Engineer: The target is a predicted phosphoesterase or phosphohydrolase from Bacillota.

Target sequence: MNYYISDLHLFHENSIKFDERPFDSLDEMHETIKKRWNSKITNGDRVFILGDISYRGKNEDLIAYISTLKGQKILVKGNHDDVSDYRYHQLFAEICDYKEIHDSANGKSYNLVLSHYPIFSWKRMGKGFFLLYGHTHDSNEDAYYQSCLMKMVESDCQHVYKTEVRAINVGCMKPWMNYEPRTLTELLSYSQ

Starting minibinder: MLSEELLEINLRTVRRMLRQLAAEAESGGEDDPDYQFRKRMLKKFERFLQEELKAVRRLKAAQ

In silico complex, binder last:
Amino acid sequence: MNYYISDLHLFHENSIKFDERPFDSLDEMHETIKKRWNSKITNGDRVFILGDISYRGKNEDLIAYISTLKGQKILVKGNHDDVSDYRYHQLFAEICDYKEIHDSANGKSYNLVLSHYPIFSWKRMGKGFFLLYGHTHDSNEDAYYQSCLMKMVESDCQHVYKTEVRAINVGCMKPWMNYEPRTLTELLSYSQ
Amino acid sequence: MLSEELLEINLRTVRRMLRQLAAEAESGGEDDPDYQFRKRMLKKFERFLQEELKAVRRLKAAQ
């Protein structure tokens, strides 16, 4: 199975306050995420992490923590992901800036564009390619992005978008994420 | 309002896609029924992003 998540901000205490994360400490956050992750995911699964896995550089504790998380991990980098440490090659099956994948949900096939950043134009967005993204957390900036994207799609008076245009924020703090990796089926079942 | 960083990333992305579209036109891609739609939408996105970036920069200069 393919699973998606972003913006974990491991070992970044201030993120708990900024996102109003429901944890009293980094230790509680890390144990909760690990428990939820490893209860869903086996080493035969793939997990796409859409950036900002940590804040500021290498960390022995970060590498040890990620090693305890099951599954083949693919990192789609953001600007703040420092992967210069060679040990990251052992943690991640792939490290990239952008990725296109095929997935399925409820018996239907989907093509996904994976980006750390919300973008306004992606490959075949009018032909059913969905965007999964992070970066903006649960912020007013994210709400503004979604509003602008939908307004520009709706403003096409020739109605040339024949299929749904979707961009889904997979930041771990989003209500539909609940600090655990989610499948495409789970992401599509959320009405937001 | 979008951050200056996000606006710059998006503007570079749209401009890259416009260059790719122009290359398609040189090899006969203008005959693709979807070409005029893609061109129109990319130009709309470019204009929007340019105006948003100007606004953000003006606010930063006033601080």

Analyst: All structures and binding effects here are model predictions, not experimental findings.

Engineer: What does L7A/M41R do? Binder L7 has no steady target contact, while M41, in helix 2, rests against target D156.

Analyst: It scores above the start and becomes the incumbent. A7 makes no steady contact either, but R41 hydrogen-bonds to target Y161, while binder R40 loses its salt bridge to D156. Arginine may suit this polar spot, though neither mutation is tested alone.

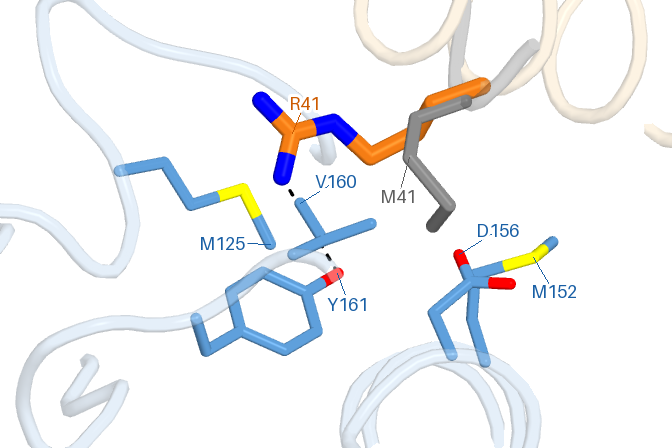
M41R near target D156 and Y161, with the old side chain gray, the new one orange and target residues blue. Here and below, any dashes link polar atoms that lie close in one sampled model; the text counts only contacts that most of the models share.

Engineer: And L6S/M17N? In binder helix 1, L6 touches target Y117, P118 and E141, and M17 touches S121 and W122.

Analyst: That variant scores far below the incumbent. S6 hydrogen-bonds to target H135 and E141, and N17 to S121. The new bonds may not repay the lost nonpolar packing, but either mutation could be responsible.

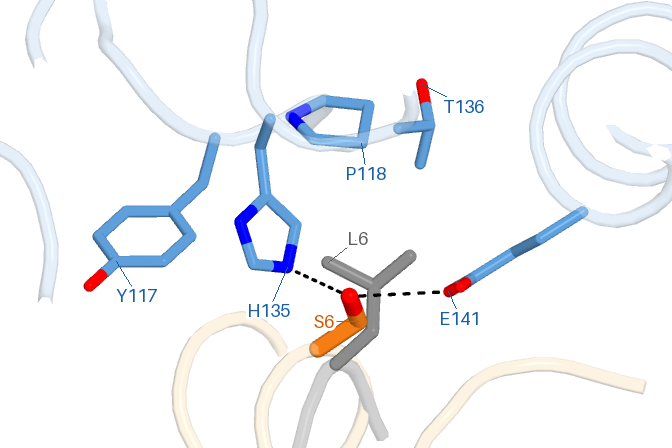
L6S among target Y117, P118, H135 and E141.

Engineer: Binder E52, in helix 2, lies against target Y144 and hydrogen-bonds to it. What about E52T?

Analyst: It scores far below. T52 is probably too short to reach the tyrosine and has no steady contact. Binder F48 also loses target F120 and C148, and binder K44 its salt bridge to target D156.

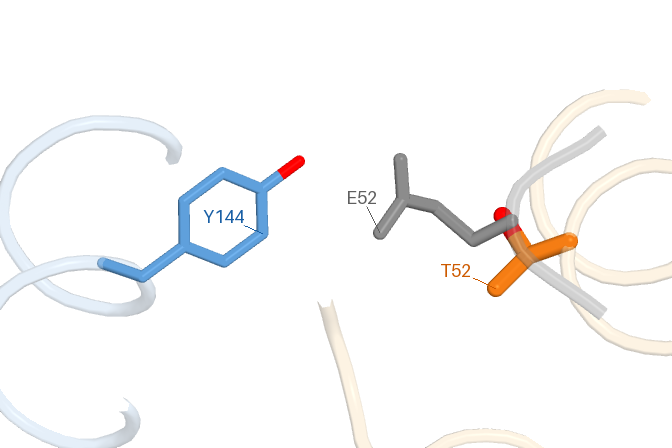
E52T beside target Y144.

Engineer: Suppose binder L6, against target Y117, P118 and E141, goes aromatic with L6F?

Analyst: The variant lands far below the incumbent. No reliable binding pose emerges, so there are no contacts to read; the ring may be too bulky there.

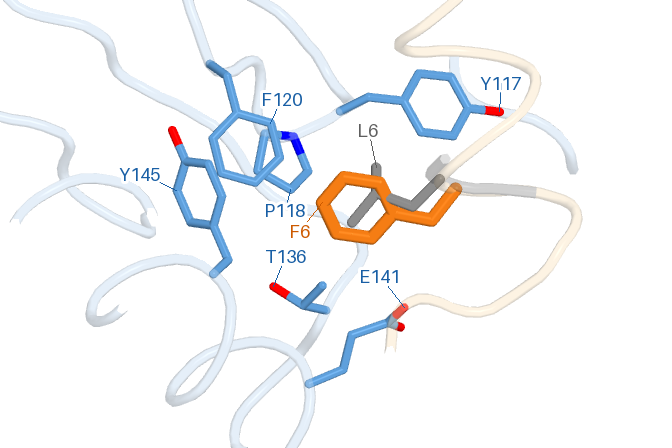
L6F near target Y117, P118 and E141.

Engineer: How about N10Q/D34N? Binder N10, in helix 1, hydrogen-bonds to the backbone of target P118 and F120 and touches I119 and F120. Binder loop residue D34 forms a salt bridge with target K127.

Analyst: The pair scores far below, and the binder's placement is uncertain. Lengthening one side chain and neutralizing the other could each disturb a polar contact; this variant cannot separate them.

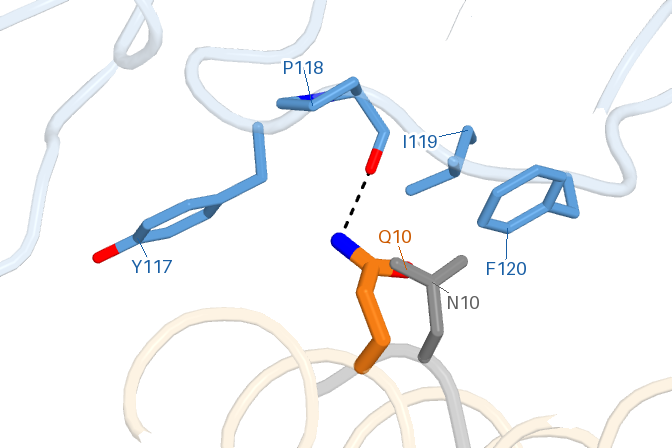
N10Q beside target P118, I119 and F120.

Engineer: Then N10Q/L49I, changing that same backbone-binding asparagine along with binder L49, which meets target F120 from helix 2?

Analyst: This too scores far below. I49 still touches F120, whereas Q10 keeps target P118 and I119 but loses F120, hydrogen bond included. Both variants containing N10Q suggest that asparagine's length matters, although neither isolates it.

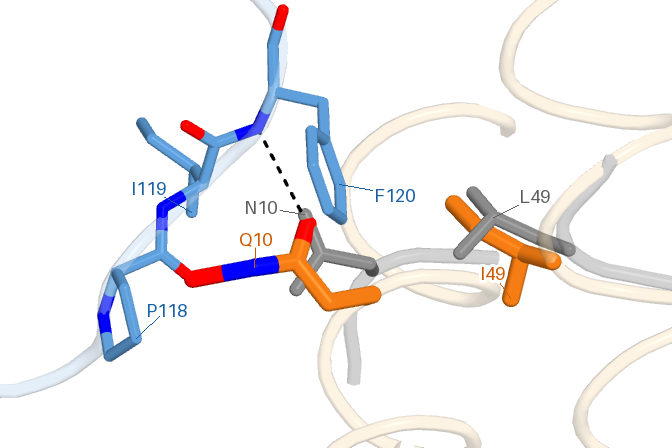
N10Q/L49I with target P118, I119 and F120.

Engineer: What does D34T do to the binder residue paired with target K127?

Analyst: It scores about level with the incumbent and is not kept. T34 only grazes K127, so that salt bridge seems dispensable, perhaps because water competes for both charges.

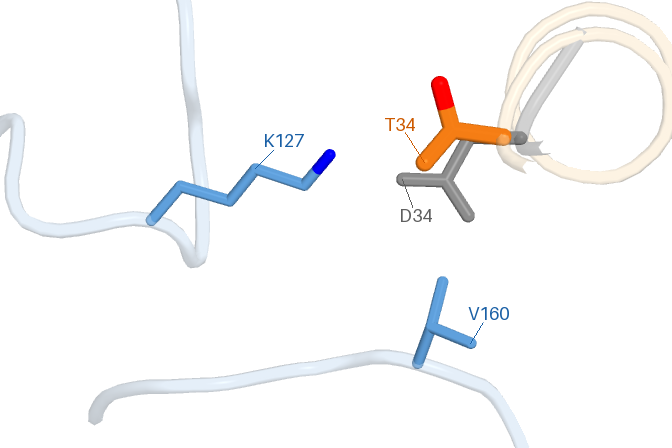
D34T near target K127 and V160.

Engineer: Binder S3, in the opening loop, makes side-chain and backbone hydrogen bonds with target E141. How does S3F fare?

Analyst: Far below the incumbent, with no dependable pose. Phenylalanine has no hydroxyl to offer the carboxylate, and its bulk may also disrupt the backbone bond.

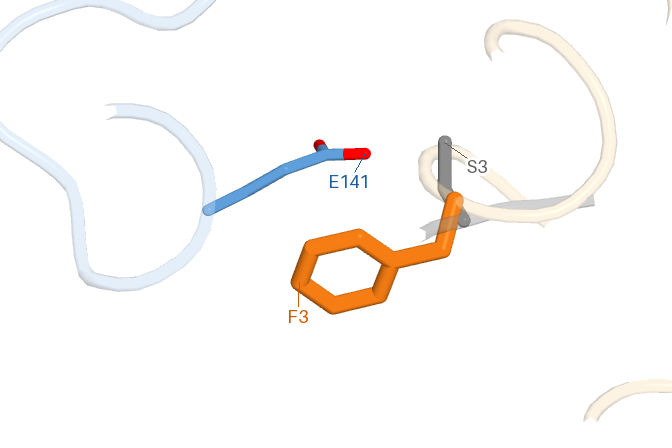
S3F beside target E141, with the variant laid onto the earlier design's pose.

Engineer: And M17Q, where the binder's methionine lies against target S121 and W122?

Analyst: It scores above the incumbent and replaces it. Q17 gives up W122 but stays against S121, hydrogen-bonding to both its backbone and side chain. Glutamine probably combines methionine's reach with an amide suited to serine. The shorter N17 made only the side-chain bond, though L6S clouds that comparison.

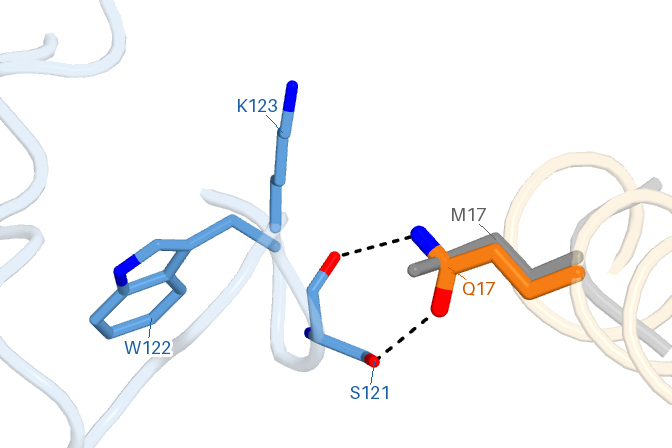
M17Q beside target S121 and W122.

Engineer: Binder F45, in helix 2, contacts target F120, S121 and M152. What happens with F45L?

Analyst: That scores above the incumbent, so it carries forward. L45 retains F120 and M152 but not S121, and binder F37 loses target Y161. The contacts don't explain the gain; leucine may simply fit this nonpolar patch more easily.

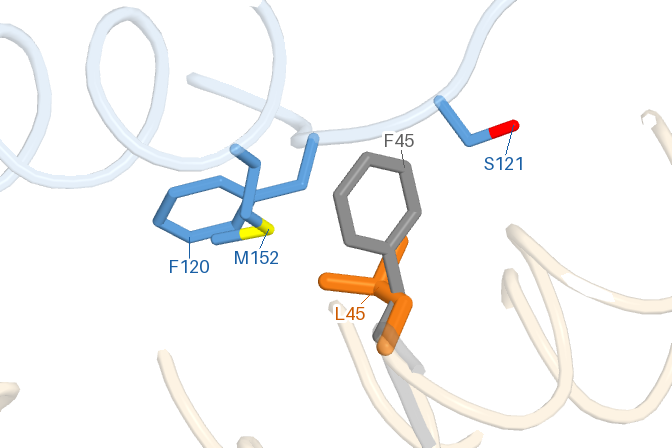
F45L with target F120, S121 and M152.

Engineer: What about I9L, where binder helix 1 leans on target Y117?

Analyst: It scores much the same, and I9 stays. L9 also touches Y117, although binder N10 loses target I119. Either aliphatic shape apparently serves against the ring.

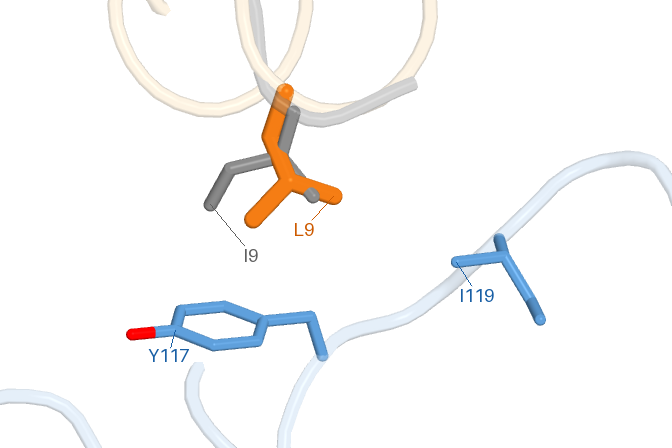
I9L near target Y117 and I119.

Engineer: Binder F37, in helix 2, sits against target V160. And F37A?

Analyst: There is little change, and the incumbent stands. A37 hardly reaches V160, which suggests the ring's contact contributes little.

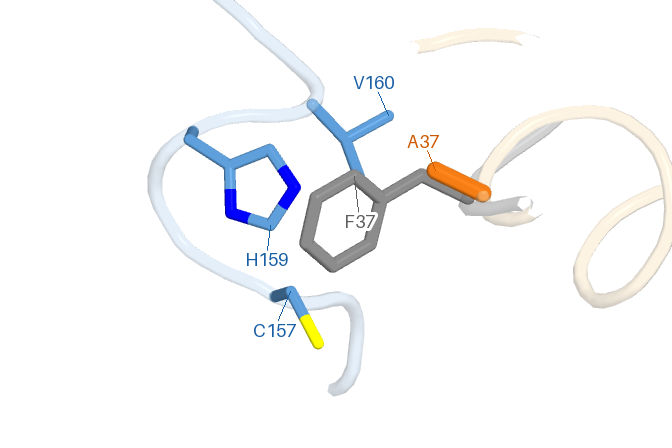
F37A near target C157, H159 and V160.

Engineer: Binder R41 now has a salt bridge to target D156 and a hydrogen bond to Y161. How does R41L compare?

Analyst: It scores about even, so R41 remains. L41 packs against target M152 and C157 instead, and binder F37 regains Y161, while binder D34 and K44 lose their bonds to target K127 and S155. Nonpolar packing seems to offset the lost polar contacts, so charge looks optional here.

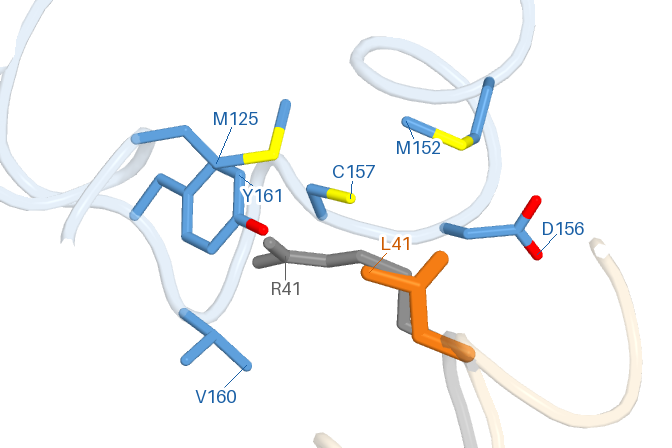
R41L among target M152, D156, C157 and Y161.

Engineer: In the binder's opening loop, L2 touches target F120 and Y144. What does L2K give?

Analyst: A variant scoring far below the incumbent. K2 finds no steady contact, binder S3 loses both bonds to target E141, and binder F48 loses F120. Leucine probably anchors this end on the aromatic rings in a way charged lysine cannot.

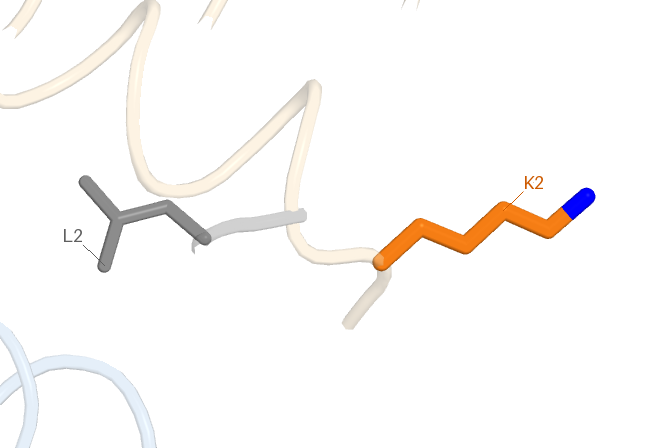
L2K, with the old binder laid onto the new pose and no target residue close enough to draw.

Engineer: And L2W, at that same contact with target F120 and Y144?

Analyst: It also scores far below. W2 keeps both contacts and adds target E141 and Y145, so lost contacts are no explanation. Taken with L2K, this suggests the site needs leucine's size as well as its nonpolar character.

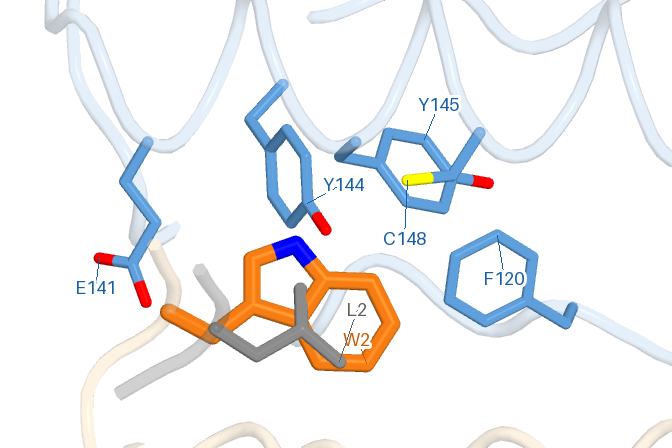
L2W among target F120, E141, Y144 and Y145.

Engineer: Which design is best overall?

Analyst: The incumbent, carrying L7A/M17Q/M41R/F45L. It scores far above the start, with a confidently predicted interface.

Final sequence: MLSEELAEINLRTVRRQLRQLAAEAESGGEDDPDYQFRKRRLKKLERFLQEELKAVRRLKAAQ

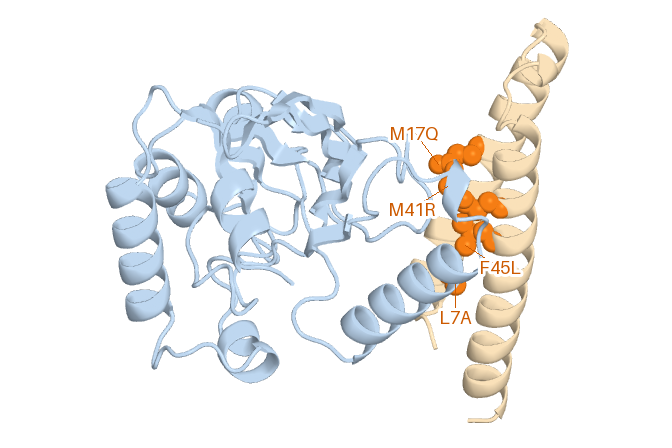
The final complex, with the target pale blue, the binder pale orange and side chains changed from the start as orange spheres.

Engineer: So what does this target want from a binder?

Analyst: The predictions favor nonpolar side chains of matching size around target F120, supplied by binder L2, L45, F48 and L49, with L6 against target P118. Leucine does better than an aromatic residue at 2, 6 and 45; F48 is never varied.

They also favor polar groups with suitable reach: binder S3 for target E141, Q17 for S121, E52 for Y144 and, less certainly, N10 for the P118 and F120 backbone. Binder positions 9, 34, 37 and 41 tolerate the alternatives tried singly.

The changes predicted to hurt, and so to avoid, are bulky rings at binder 2, 3 or 6, lysine at 2, threonine at 52 and probably glutamine at 10.